Client: Which surface of the target does the binder cover?

Consultant: It covers a largely nonpolar patch of beta strands and adjoining loops on a bacterial DUF1653 domain-containing protein. All structures and outcomes here are computed, not measured, with each effect coming from a comparison of predicted interfaces.

Client: The target sequence is: MSDLITPGKYMHYKGNVYEVLGTAKHSETEEDLVLYFPAKTPGQLWVRPLAMFLEYIELNGEKTQRFKKIQ

The starting binder, a nanobody, is: QVQLQESGGGLVQAGGSLRLSCAVSGSISRIDVGGWYRQAPGKQREFVASIWSSGKINYRDSVKGRFTISRDNAKNTVYLQMNSLKPEDTAVYYCNAVEITYSGGVRADMYWGQGTQVTVSS

Computed backbone of the complex, before any changes:
Amino acid sequence: MSDLITPGKYMHYKGNVYEVLGTAKHSETEEDLVLYFPAKTPGQLWVRPLAMFLEYIELNGEKTQRFKKIQ
Amino acid sequence: QVQLQESGGGLVQAGGSLRLSCAVSGSISRIDVGGWYRQAPGKQREFVASIWSSGKINYRDSVKGRFTISRDNAKNTVYLQMNSLKPEDTAVYYCNAVEITYSGGVRADMYWGQGTQVTVSS
Repeated sequence: MSDLITPGKYMHYKGNVYEVLGTAKHSETEEDLVLYFPAKTPGQLWVRPLAMFLEYIELNGEKTQRFKKIQ
Repeated sequence: QVQLQESGGGLVQAGGSLRLSCAVSGSISRIDVGGWYRQAPGKQREFVASIWSSGKINYRDSVKGRFTISRDNAKNTVYLQMNSLKPEDTAVYYCNAVEITYSGGVRADMYWGQGTQVTVSS
């Protein structure tokens, strides 16, 4: 589970770059969560369910990863 | 309210070693994730290493085998041992601390140090 997301830079399909710290497990619900922050504004930390982070979206008729590791 | 104090930077010849320390103080209950990032002039800040309270450790590929991250929970301090240093490691190194709170939803608070300069001469 945690091996699916490694630290580094990820690009959102809209072009914004994020730093990913990795995944944590919610201590109550056991849900896997991705911790990340915008590369341009390192002071804000965001959290998103792992499944939502790994989603594919449709762009110009093609399935595209919502987030793609670039570094 | 939360202060991260880096120390241990400086000038070193290629092949040398440095040990960075990051002491965390203030209104933080625990360090769920401790980490080091670096930024060279004209470049983006980049991930170097992290250590999680679970014991999980990650490294940037280019430092794996040369750098070791560790933590001392009693001192609330995170360390980065840097061996076999190369001129490419020259950067300002920033420590990073994250506290995760699960009550009332999930909240993660992230804090940064002011940075310590590491310069590796050939």

Consultant: Numbering runs sequentially along each chain, without an antibody scheme. Every mutation is in the binder, and each candidate is compared with the incumbent, the best design so far.

Client: The first candidate has W52L and A108Y. In CDR2, W52 rests against the target's L21, G22, T23 and A24, while A108 in CDR3 touches the target's L45. How would the pair change engagement?

Consultant: It greatly weakens predicted engagement, and no reliable bound structure emerges. Leucine may cover too little of the strand, or tyrosine may crowd a spot that fits alanine.

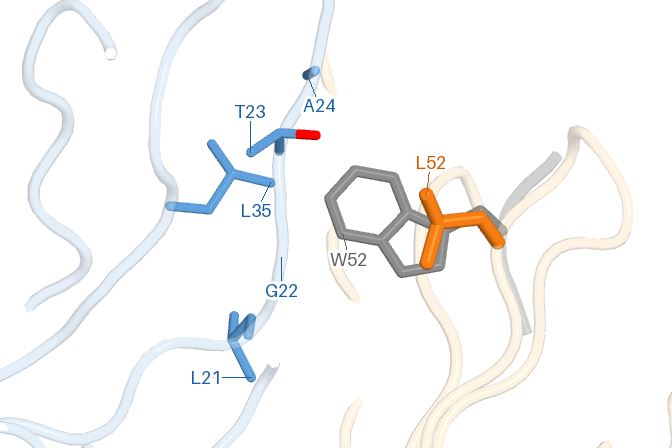
W52L beside the target's L21 to A24 and L35, with the old side chain gray, the new one orange and target residues blue. In every panel, a dashed line is a polar contact in that particular model; only those that persist from model to model count as bonds in the text.

Client: K56 in CDR2 hydrogen-bonds to the backbone of the target's T23, and V98 in CDR3 touches the target's L45. Is K56P with V98L a gain-of-binding variant?

Consultant: No, it loses heavily in predicted binding, and its placement is uncertain. Proline cannot donate that hydrogen bond and constrains the backbone, though leucine's different shape could also contribute.

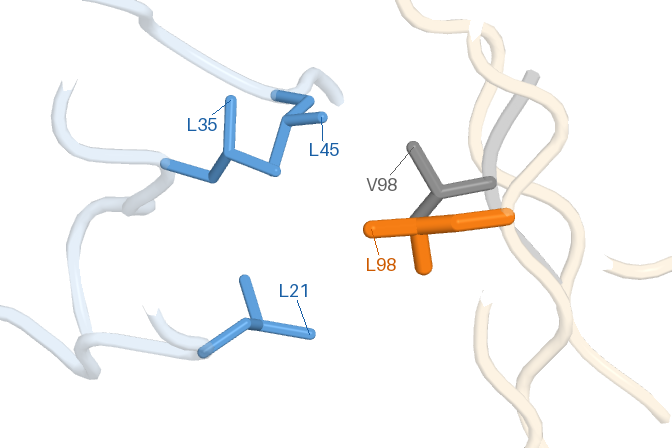
V98L with the target's L21, L35 and L45.

Client: W52D and V98T alter the residues against the target's L21 to A24 and L45, respectively. Do they reduce affinity?

Consultant: Yes, predicted affinity drops sharply, with no dependable binding mode. Both put polar groups against nonpolar surface, where shedding water is probably costly.

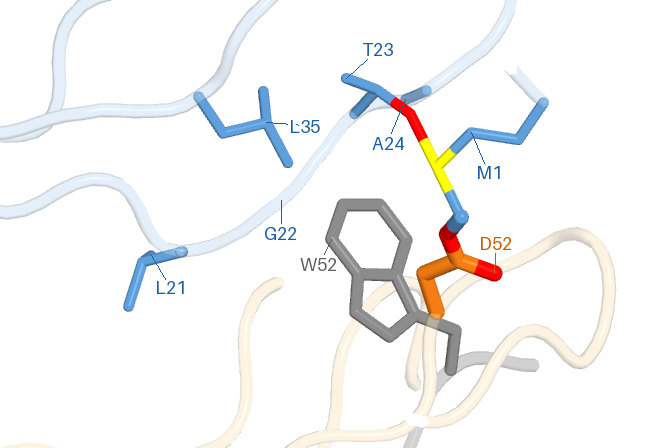
W52D near the target's L21 to A24 and L35.

Client: What about W52F, on that same stretch of strand, with V106Y? In CDR3, V106 contacts the target's H26 and L33. Is binding lower or higher?

Consultant: Much lower in the model, which cannot settle on a complex. Phenylalanine is aromatic but may lack tryptophan's breadth, and tyrosine may be too bulky at 106.

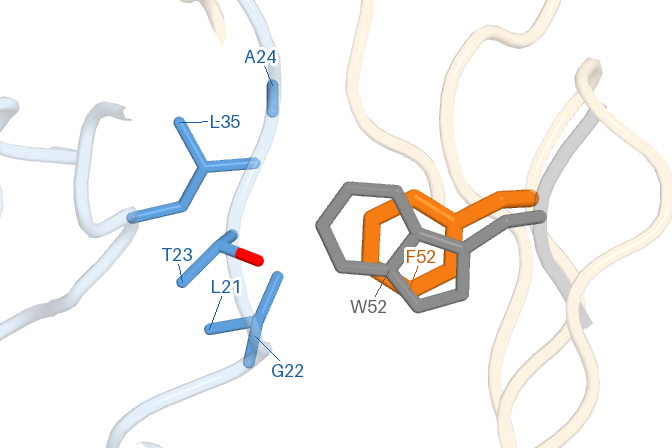
W52F facing the target's L21 to A24 and L35.

Client: Y102 in CDR3 hydrogen-bonds to the backbone of the target's K25 and leans on its H26 and S27. What does Y102D do to affinity, together with V98I beside the target's L45?

Consultant: The pair is expected to reduce it greatly, and the docking is unresolved. Aspartate removes a broad ring surface, while isoleucine adds bulk where space may be tight.

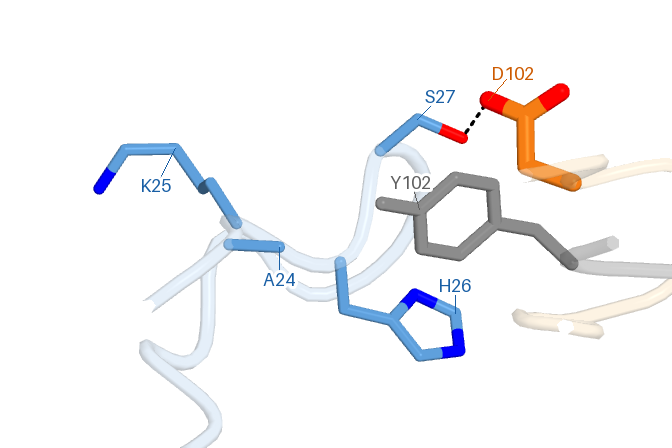
Y102D alongside the target's A24, K25, H26 and S27.

Client: M110 in CDR3 sits against the target's F37, G43 and L45. How would M110Q change engagement, combined with W52F over the target's L21 to A24?

Consultant: Modelled engagement is far weaker, with no trustworthy structure. Glutamine's amide seems ill suited to those oily neighbours, but W52F, now in two large losses, could be responsible instead.

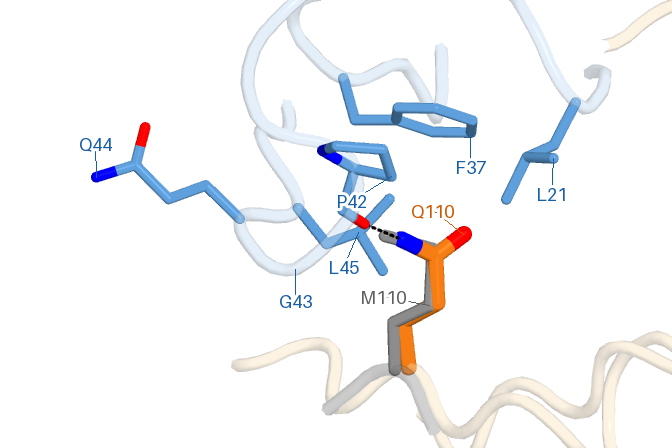
M110Q among the target's F37, G43 and L45.

Client: W52G removes the side chain covering the target's L21 to A24, and Y102F removes the hydroxyl from the ring by its K25 to S27. Does this candidate gain binding?

Consultant: No, predicted binding falls, though less severely than in the earlier candidates. The binder's position stays unclear. Losing the tryptophan is a plausible cause, but no contacts explain the milder drop.

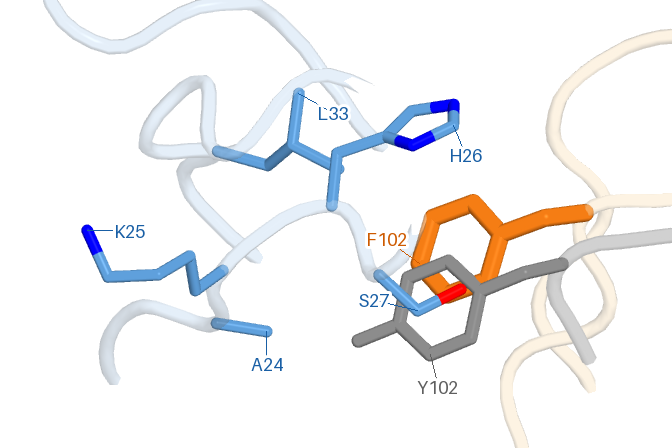
Y102F near the target's K25, H26 and S27.

Client: N58 in CDR2 touches the target's P7. Does N58H reduce affinity when paired with Y102R, which replaces the ring by the target's K25 to S27?

Consultant: Yes, computed affinity goes down. H58 still touches P7, and R102 contacts the target's S27 and makes a backbone hydrogen bond with it, but loses K25 and H26. The binder's K56 gains a salt bridge to the target's D3. The new polar contacts apparently fail to make up for what is lost.

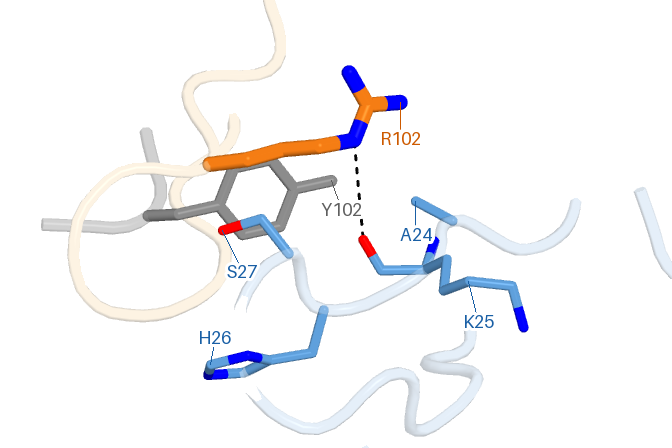
Y102R with the target's A24, K25, H26 and S27.

Client: V98 and M110 both contact the target's L45, and M110 also meets its F37 and G43. Is binding lower or higher after V98L and M110H?

Consultant: Far lower by prediction, without a convincing complex. Histidine is polar and less adaptable than methionine, and changing both residues may spoil their fit around L45.

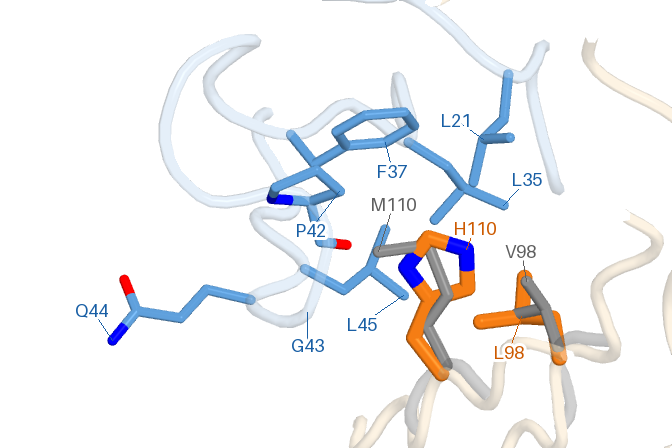
M110H and V98L around the target's L35, F37 and L45.

Client: I100 in CDR3 lies against the target's L35. What does I100F do to affinity, along with M110I by the target's F37, G43 and L45?

Consultant: Predicted affinity plunges, and no arrangement is credible. Both positions stay hydrophobic, so shape is the likelier problem, perhaps the ring at 100, though the two effects cannot be separated here.

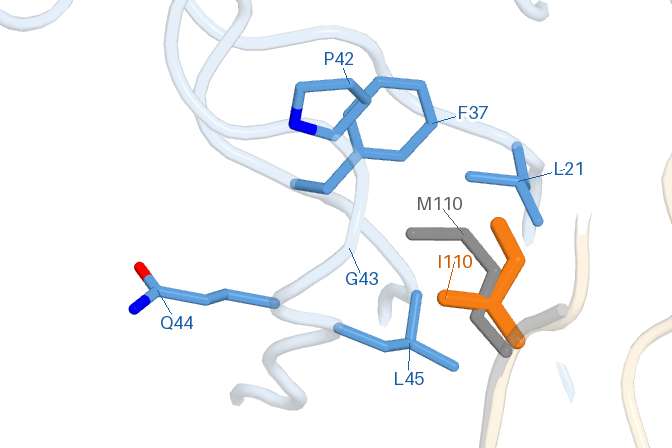
M110I next to the target's F37, G43 and L45.

Client: How would N58K and V98I, at the contacts with the target's P7 and L45, change engagement?

Consultant: They weaken it greatly in the model, leaving the binding mode in doubt. Lysine brings a charge to a nonpolar proline, and even one extra carbon at 98 may be too much.

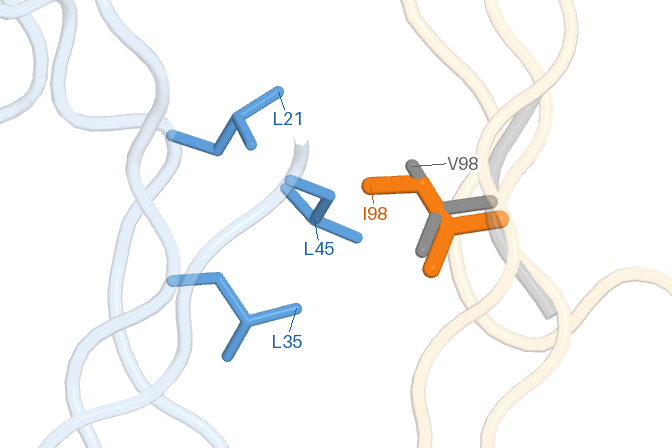
V98I beside the target's L21, L35 and L45.

Client: I100K replaces the residue on the target's L35, and Y102R the one on its K25 to S27. Is that a gain-of-binding variant?

Consultant: No, it is predicted to lose binding, and its placement is unreliable. R102 has appeared in a well-defined complex, so lysine against leucine may be what unsettles this one.

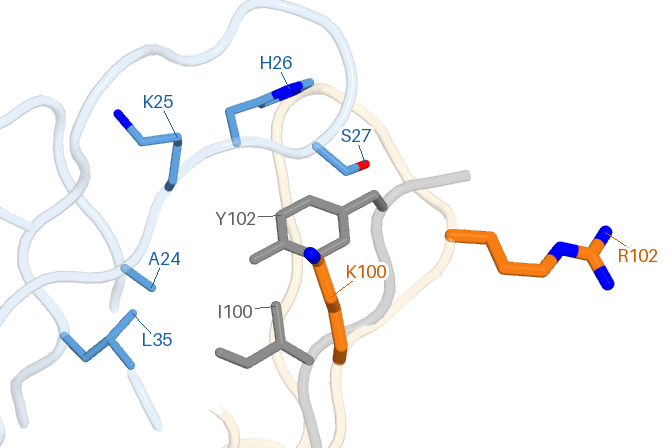
Y102R and I100K with the target's K25, H26, S27 and L35.

Client: W52V shrinks the side chain on the target's L21 to A24, while V98Y enlarges one on its L45. Do they reduce affinity?

Consultant: Yes, by a large predicted margin, with no clear docking. Bulk added at one site probably cannot replace coverage lost at another, and may cause crowding.

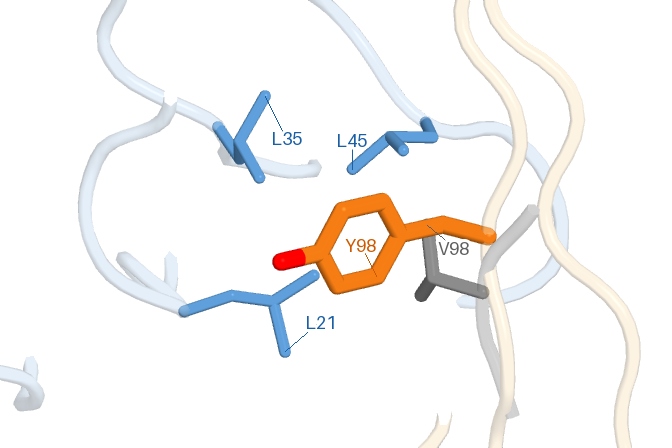
V98Y near the target's L21, L35 and L45.

Client: V106 touches the target's H26 and L33, whereas D109, also in CDR3, has no consistent target contact. Is binding lower or higher with V106S and D109W?

Consultant: Much lower as computed, and the complex is poorly defined. Serine gives up nonpolar surface, while tryptophan might disturb the loop's conformation.

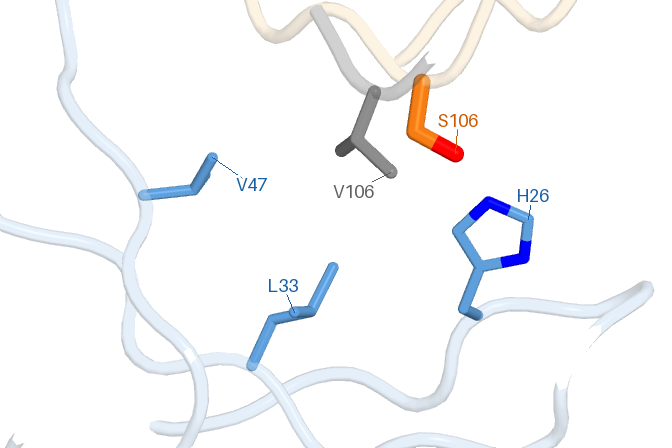
V106S with the target's H26, L33 and V47.

Client: N58 touches the target's P7, and Y102 meets its K25 to S27, with a hydrogen bond to the K25 backbone. What do N58F and Y102F do to affinity?

Consultant: They raise predicted affinity greatly, and this candidate becomes the incumbent. F58 lies against P7, and F102 against K25, H26 and S27, without the hydrogen bond. Aromatic rings pack well on proline, which may explain part of the gain, but neither mutation is tested alone. Y102F also accompanied W52G in a loss, which now points more toward the missing tryptophan.

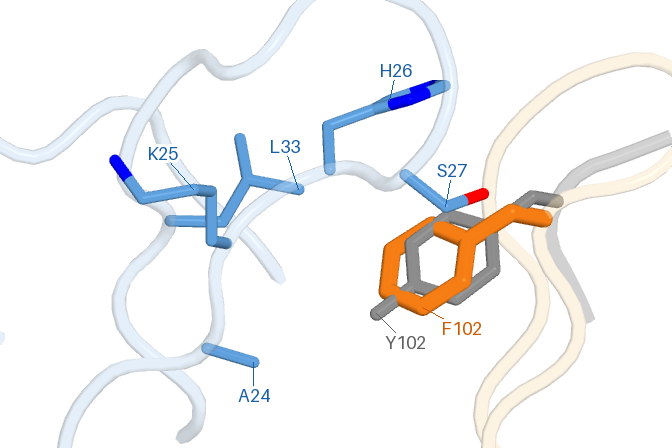
Y102F against the target's K25, H26 and S27.

Client: In this incumbent, I100 touches the target's L35, and M110 its F37, Q44 and L45. How would I100L and M110I change engagement?

Consultant: They strengthen predicted engagement, so both carry forward alongside F58 and F102. L100 keeps the target's L35, and I110 meets its F37, G43 and L45, although the binder's V106 loses touch with the target's H26. The contacts change little, so a better fit is only an inference. M110I fared badly with I100F, suggesting that its partner mutation or the background matters.

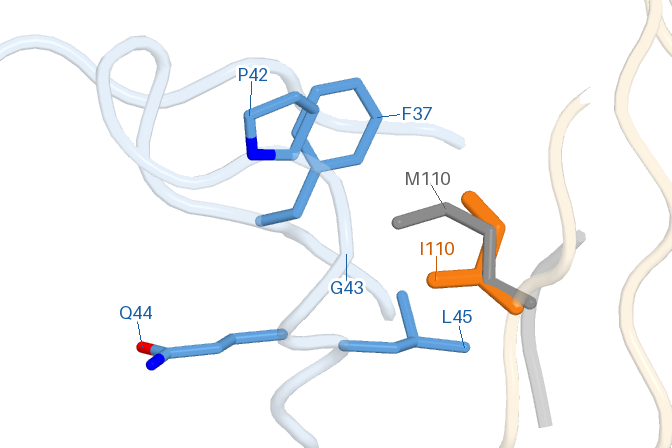
M110I amid the target's F37, G43, Q44 and L45.

Client: F58 now rests on the target's P7, and I110 on its F37, G43 and L45. Do F58Q and I110L gain binding?

Consultant: No, modelled binding declines, and the incumbent stays. Q58 still touches P7, while L110 keeps F37 and L45 but loses G43. Either the missing ring or the shifted branching could be the cause.

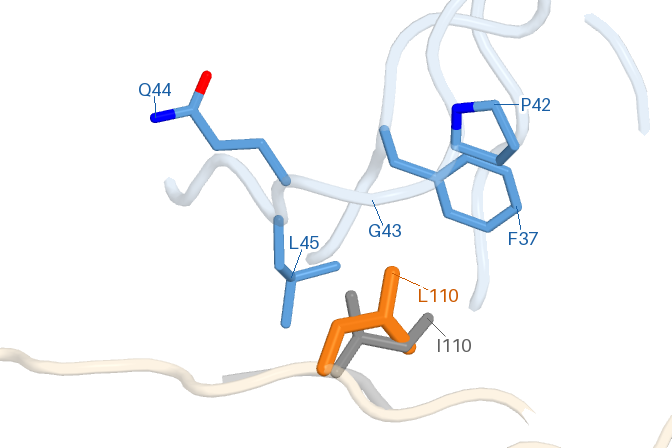
I110L beside the target's F37, G43 and L45.

Client: Which design is best overall?

Consultant: The one carrying N58F, I100L, Y102F and M110I. It is predicted to bind far better than the start, with a confidently modelled interface.

Its sequence is: QVQLQESGGGLVQAGGSLRLSCAVSGSISRIDVGGWYRQAPGKQREFVASIWSSGKIFYRDSVKGRFTISRDNAKNTVYLQMNSLKPEDTAVYYCNAVELTFSGGVRADIYWGQGTQVTVSS

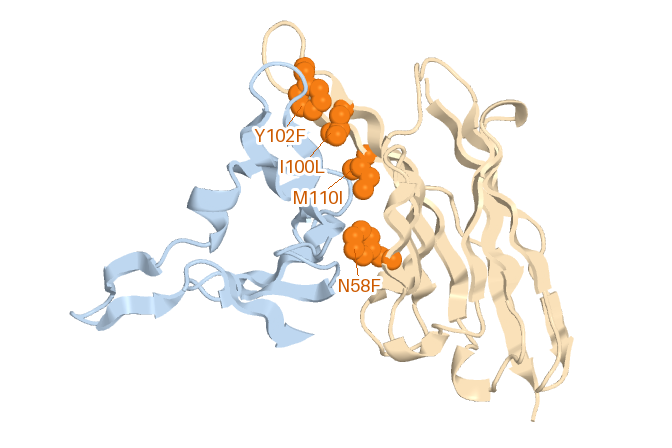
The final complex, with the target pale blue, the binder pale orange and the side chains that differ from the start as orange spheres.

Client: So what does this target want from a binder?

Consultant: The predictions favor closely fitted nonpolar side chains. They favor keeping W52 across the target's L21 to A24 and L35, and V98 against its L45, since every candidate replacing either does worse. They also favor phenylalanine at 58 on the target's P7 and at 102 by its H26 and S27, with medium aliphatic residues in CDR3: L100 on the target's L35, V106 on its L33 and V47, and I110 on its F37, G43 and L45. The small A108 also touches that L45.

K56 supplies polar anchoring in the final model, through a salt bridge to the target's D3 and a hydrogen bond to its T23 backbone. The binder's unmutated framework contributes too, with Y37 and W112 on the target's F37, W112 also hydrogen-bonding to its P42 backbone, F47 on its P7, and Q44 and R45 at its K9.

Because the mutations all come in pairs, single-position preferences remain inferences. Taken together, the predictions argue against shrinking W52, putting proline at 56, placing charged or polar groups on the nonpolar patch, and crowding positions 98, 100, 106 or 108 with aromatic rings.